# Mutating a nanobody against an Endozoicomonas HPt domain

The surface this nanobody covers is built from neighbouring stretches of helix and a loop near the end of the target's chain. It mixes acidic and basic side chains with an exposed tyrosine and a few aliphatic residues. The target is an HPt domain-containing protein from Endozoicomonas, and the sequence may be just one domain of it.

Target sequence: MDNLEKYDQMLAEIRRDFLNKLEVISDKMKMLYEDPSLCFTDSQAFSEMKTIAHNLHGSAGTFGFKPISEAATPLDRLLTDLEQGYQGMSVDEQNLKRIRAMLSELIVSVDESLTRDDG

Starting nanobody: QVQLQESGGGLVQPGGSLRLSCAASGSTLSKNTVGWYRQVPGKERELVATITSRDSPIFADSARGRFTISRGNAKNTVYLQMNNLKPEDTAVYYCWSRNRRDDGTDTWGQGTQVTVSS

All the structures and binding outcomes here came from computation, and none was measured. A script chose the mutations, and each step was made on the running best and compared with it. Residues are numbered sequentially along each chain, not by an antibody scheme, and every mutation is in the binder.

## Step 1: I58V

The binder's Ile58, in CDR2, rested against the target's Tyr33 and Ile107. Valine shortened it by one carbon.

Predicted binding was far weaker, and the starting design stayed. The variant had no reliable pose to inspect, but a shorter side chain may struggle to reach this hydrophobic patch.

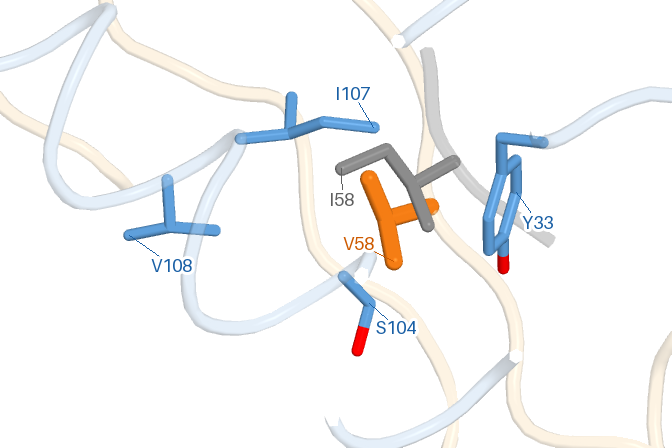
I58V beside the target's Tyr33, Ser104, Ile107 and Val108, with the old side chain gray, the new one orange and target residues blue. Here and below, any dashes link polar atoms that lie close in one sampled model; only those that persist from model to model count as bonds in the text.

## Step 2: T52W, R54Q and R100Y

In CDR2, Thr52 touched the target's Val108 and hydrogen-bonded to Asp111, while Arg54 formed salt bridges with Glu23 and Asp111 and lay against Leu114. The binder's Arg100, in CDR3, paired with the target's Glu112.

The variant ranked far lower and was dropped. It also docked differently: Trp52 met the target's Asp27, Lys30 and Met31, Gln54 bonded to Asp27 and the Glu23 backbone, and Tyr100 lay on Lys30, Tyr33 and Ile107. Added bulk and lost positive charge could both have disfavored the original pose.

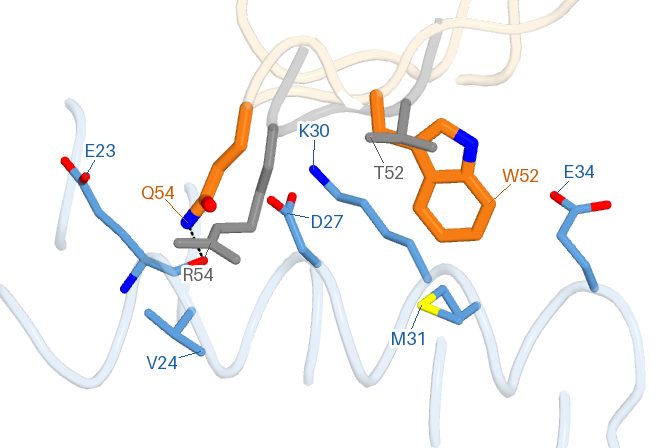
R54Q and T52W with the target's Glu23, Asp27, Lys30 and Met31.

## Step 3: T33R

The binder's Thr33, in CDR1, touched the target's Val108 and hydrogen-bonded to Glu112. Arginine brought length and a positive charge.

Predicted affinity fell, so Thr33 stayed. Arg33 kept the Val108 contact and made a salt bridge with Glu112, and new bonds appeared elsewhere. However, the binder's Ser53 lost its bonds to the target backbone, and Arg54 lost Glu23. Fitting the long side chain probably nudged CDR2 out of place.

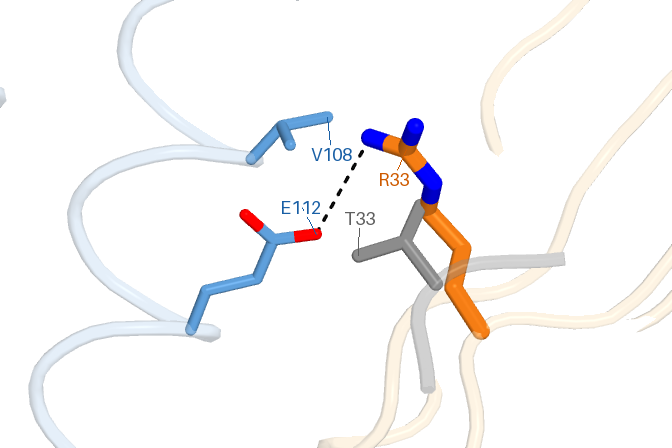
T33R with the target's Val108 and Glu112.

## Step 4: K31H, S53G and R100K

Lys31, in CDR1, leaned on the target's Thr115. Ser53, in CDR2, hydrogen-bonded to Thr115 and the backbone of Asp111 and Glu112, and the binder's Arg100 paired with Glu112.

The ranking was essentially unchanged, and the starting design remained the running best. His31 and Gly53 only grazed Thr115, and Lys100 found no lasting partner. The binder's Arg54 traded Glu23 for bonds to the target's Ser26, Asp27 and Lys30, which may have offset the losses.

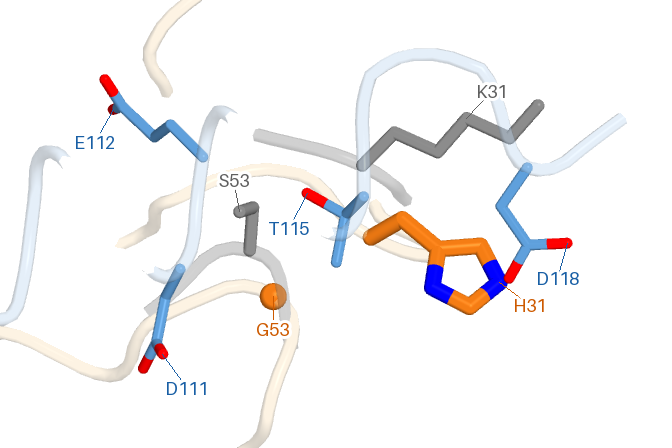
S53G and K31H with the target's Asp111, Glu112, Thr115 and Asp118.

## Step 5: R54N

Arg54 bridged the target's Glu23 and Asp111 and touched Leu114, though it also sat near the like-charged Lys30. Asparagine is shorter and neutral.

This was a much poorer predicted binder and was discarded. No dependable pose emerged. The attraction to the acidic pair likely outweighed any repulsion from Lys30.

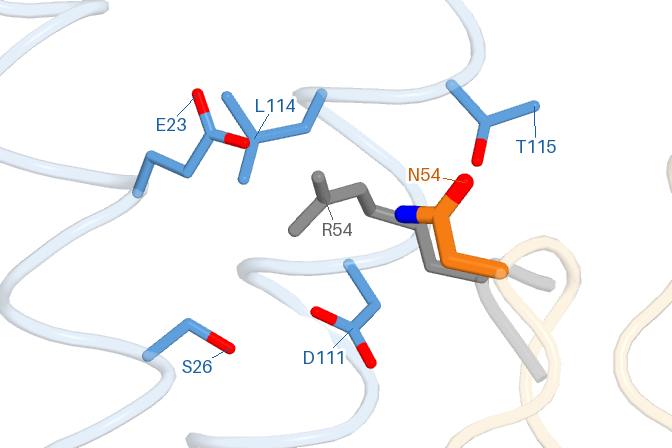
R54N with the target's Glu23, Asp111 and Leu114.

## Step 6: L29F, S56V and I58L

Leu29, in CDR1, had no stable contact with the target. Ser56, in CDR2, hydrogen-bonded to the target's Lys30, and Ile58 sat on Tyr33 and Ile107.

The variant ranked higher and became the running best, with all three mutations carried forward. Phe29 still stayed off the target, and Val56 lay against Lys30 without a hydrogen bond. Leu58 added Ser104 to its contacts, and the binder's Arg98 reached Val108. Improved hydrophobic packing is a plausible reason, though no single mutation can take the credit.

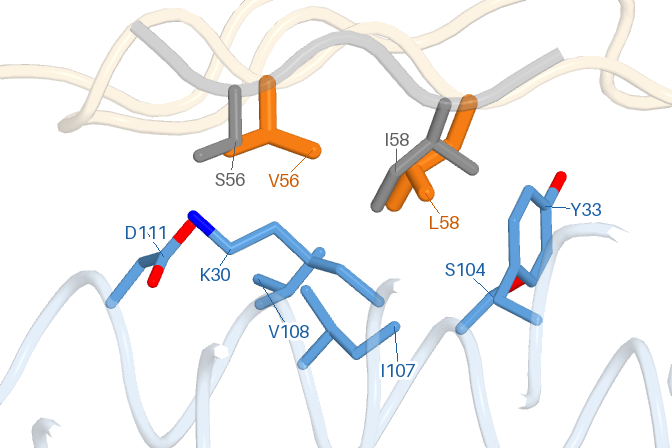
I58L and S56V with the target's Lys30, Tyr33, Ser104 and Ile107.

## Step 7: K31H, T52N and S53Y

Lys31 now just brushed the target's tail, from Thr115 onward. Thr52 contacted Val108 and bonded to Asp111, and Ser53 bonded to Thr115 and the nearby target backbone.

Predicted affinity fell sharply, leaving the step 6 design in place. The model could not position the variant with confidence. His31 had been tolerated in step 4, so suspicion falls on the larger side chains at 52 and 53, close against the target helix.

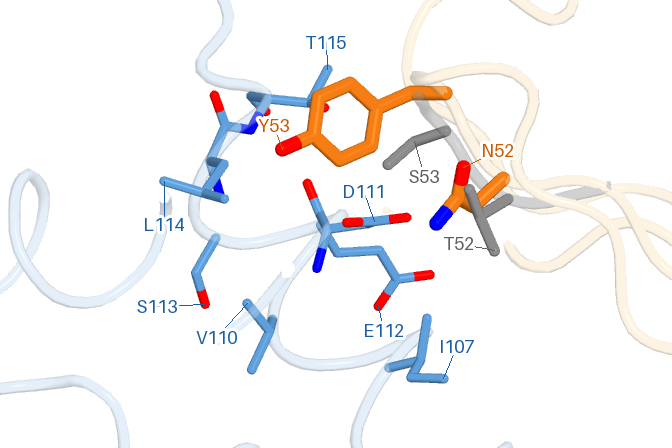
S53Y and T52N with the target's Asp111, Glu112 and Thr115.

## Step 8: S53Y, R54T and R98G

Ser53 bonded to the target's Thr115 and backbone, and Arg54 paired with Asp111 beside Leu114. Arg98, in CDR3, formed salt bridges with Glu105 and Glu112 and touched Val108.

The variant was predicted to bind far worse and was set aside. It had no trustworthy pose. Removing two arginines from acidic partners could explain that, as could crowding by the tyrosine.

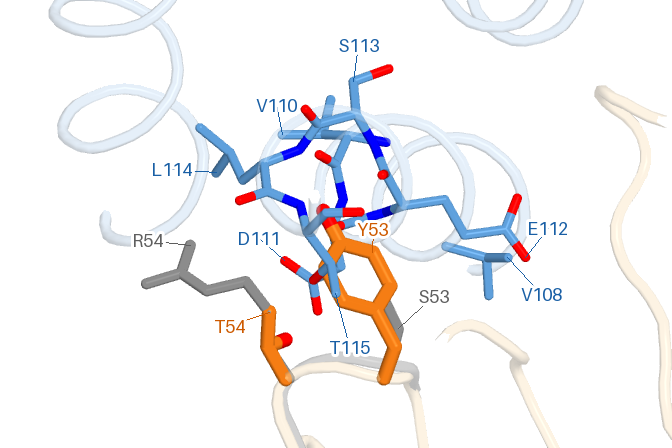
R54T and S53Y with the target's Asp111, Glu112, Leu114 and Thr115.

## Step 9: R54T

Here threonine alone replaced Arg54, which lay along the target's Leu114 and made a salt bridge with Asp111.

The design ranked far lower, again without a convincing pose, and Arg54 was retained. This mutation was therefore enough to cause a drop like that of step 8. As with asparagine, a short, neutral side chain presumably could not stand in for the salt bridge.

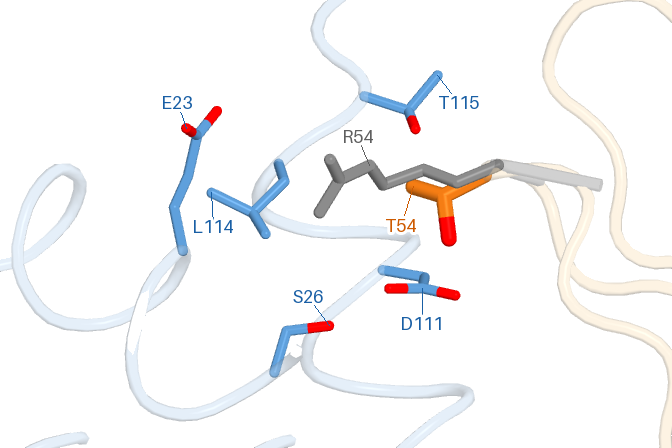
R54T with the target's Glu23, Asp111 and Leu114.

## Step 10: V56T

Val56 rested on the target's Lys30. Threonine has nearly the same shape, with a hydroxyl in place of one methyl group.

Predicted affinity rose, and this became the running best. Thr56 kept the packing and added a hydrogen bond to Lys30, although the binder's Thr33 and Arg98 both lost touch with Val108. A lysine offers a greasy stem and a polar tip, and threonine seems to suit both.

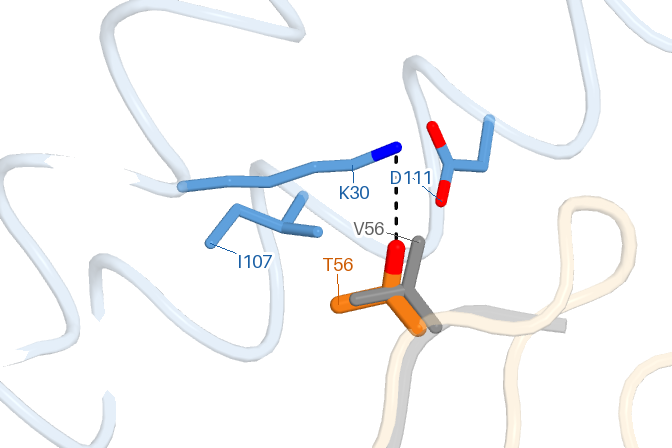
V56T with the target's Lys30, Ile107 and Asp111.

## Step 11: T52I, S53R and R101Y

Thr52 hydrogen-bonded to the target's Asp111, and Ser53 to Thr115 and the adjacent backbone. Arg101, in CDR3, had no consistent contact with the target.

Predicted binding was much weaker, and the step 10 design stood. No credible pose was found. The changes at 52 and 53 are the likelier cause, since both removed a bonding hydroxyl and added bulk.

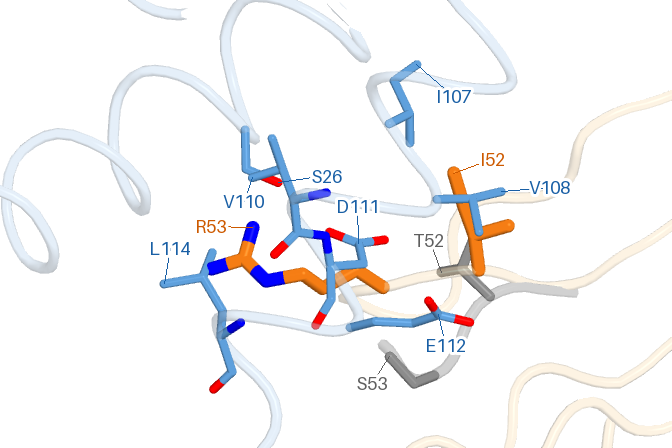
S53R and T52I with the target's Val108, Asp111 and Glu112.

## Step 12: K31S, T56V and P57A

In the running best, Lys31 touched the target's Thr115, bonded to the Arg116 backbone and paired with Asp118. Thr56 bonded to Lys30, and Pro57, in CDR2, skimmed Tyr33.

This was a poorer predicted binder and was not kept. Ser31 made only glancing contact with Thr115, Ala57 still skimmed Tyr33, and Val56 touched Lys30 without the hydrogen bond. Undoing step 10 may be explanation enough, though the other mutations could have contributed.

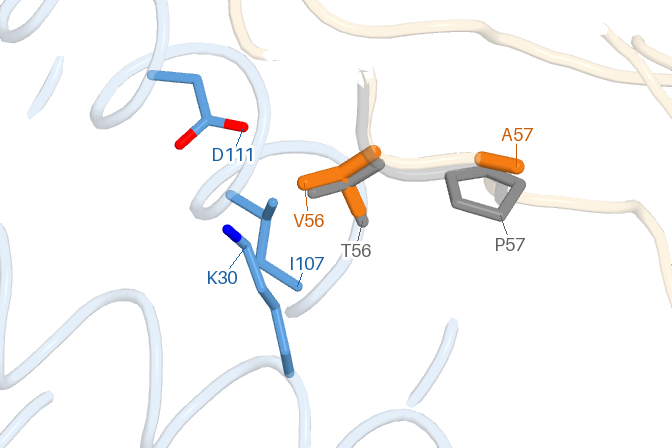
T56V and P57A with the target's Lys30, Ile107 and Asp111.

## Step 13: K31F

Phenylalanine replaced Lys31, which contacted the target's Thr115, Arg116 backbone and Asp118.

Predicted affinity held about level, so the running best kept its lysine. Phe31 lay against Thr115 and made neither polar bond. Those bonds may be worth little, as is common for exposed contacts with the end of a chain.

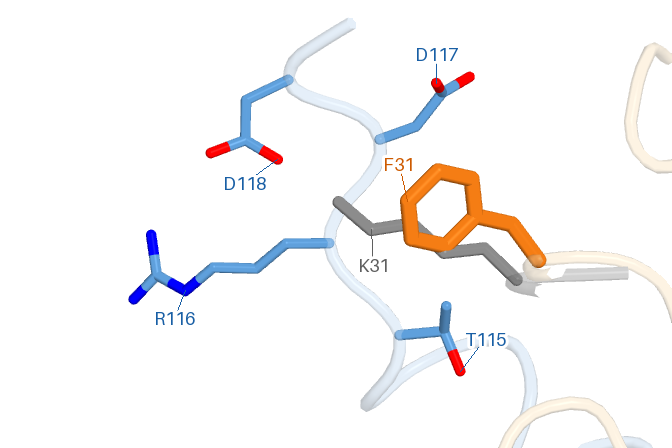
K31F with the target's Thr115, Arg116, Asp117 and Asp118.

## Step 14: T56E, L58I and R98K

Thr56 bonded to the target's Lys30, Leu58 covered Tyr33, Ser104 and Ile107, and Arg98 paired with Glu112.

The variant ranked far lower and was dropped. Its pose was too uncertain to read. Glutamate might have paired with Lys30, but it also brought negative charge near the target's Asp111. Its effect cannot be separated from those of the two conservative swaps.

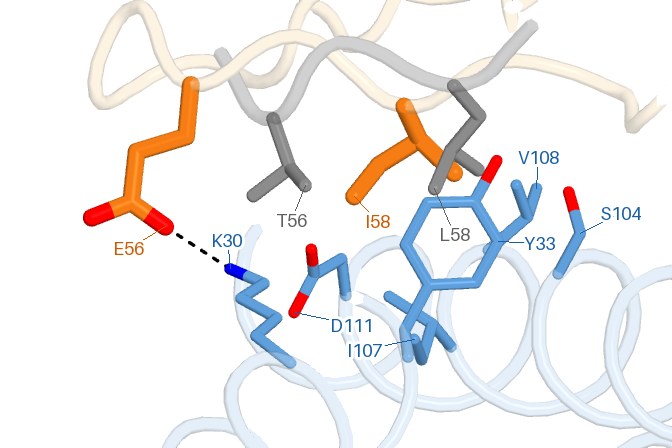
L58I and T56E with the target's Lys30, Tyr33, Ser104, Ile107 and Asp111.

## Step 15: T56S

Thr56 both touched and hydrogen-bonded to the target's Lys30. Serine keeps the hydroxyl and omits the methyl group.

The variant was predicted to bind much worse, with no reliable pose, so Thr56 stayed. The methyl may add packing or hold the hydroxyl in position. Yet serine bonded to Lys30 in the starting design, and the contacts do not explain so large a drop.

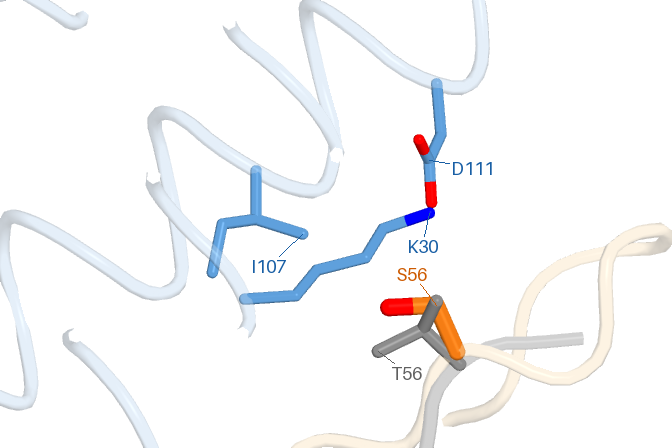
T56S with the target's Lys30, Ile107 and Asp111.

## Step 16: R54K, T56A and R100V

Arg54 bridged the target's Glu23 and Asp111, and Thr56 bonded to Lys30. The binder's Arg100 by now only grazed Glu112.

Predicted affinity fell steeply, and the running best was unchanged. The model settled on no clear pose. Lysine kept the charge at 54 but lacks arginine's broad bonding head, while alanine removed both the branch and the hydroxyl at 56. Either could account for the result.

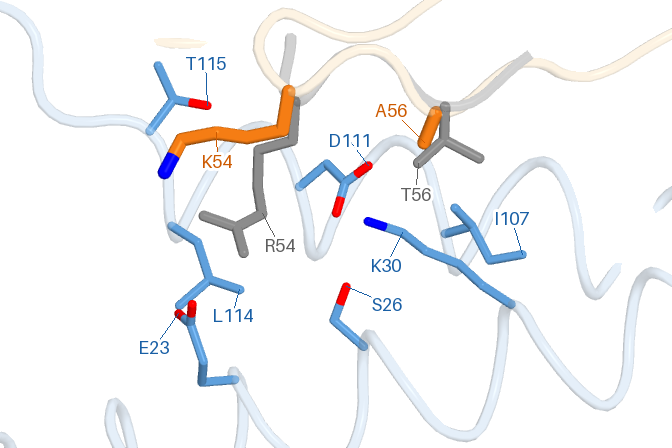
R54K and T56A with the target's Glu23, Lys30, Asp111 and Leu114.

## The overall best

The best design came from step 10 and differed from the start by L29F, S56T and I58L. It ranked higher than the starting nanobody, and its interface was predicted with moderate confidence.

Final nanobody: QVQLQESGGGLVQPGGSLRLSCAASGSTFSKNTVGWYRQVPGKERELVATITSRDTPLFADSARGRFTISRGNAKNTVYLQMNNLKPEDTAVYYCWSRNRRDDGTDTWGQGTQVTVSS

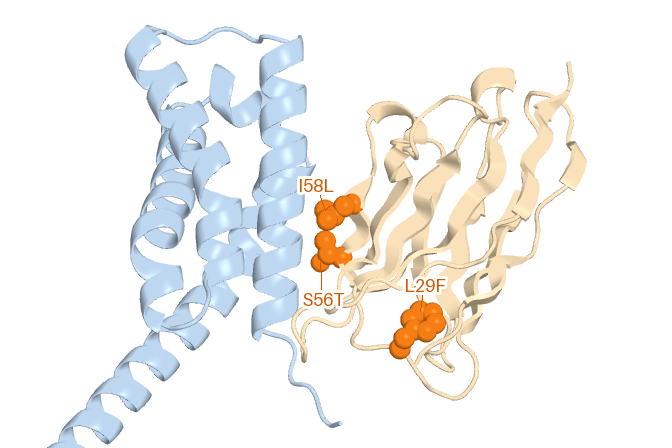
The whole final complex, with the target pale blue, the binder pale orange and the side chains that differ from the start as orange spheres.

## What this target wants from a binder

The predictions favor an interface carried by CDR2. They prefer arginine at binder position 54, between the target's Glu23 and Asp111, and threonine at 56, against Lys30. Position 58 appears to need an aliphatic side chain long enough to cover Tyr33 and Ile107, with leucine in the best design, though it was never tested alone. Small residues seem to suit 52 and 53, near Asp111 and Thr115, since every combination that enlarged them ranked far lower.

Around that core, the best design held the target's Glu112 with Thr33 and Arg98, and paired framework Asp61 with the target's Arg100. Binder position 31 looked tolerant. The predictions argue against short, neutral residues at 54, serine in place of Thr56, valine at 58 and arginine at 33, where a new salt bridge came at the expense of CDR2 contacts.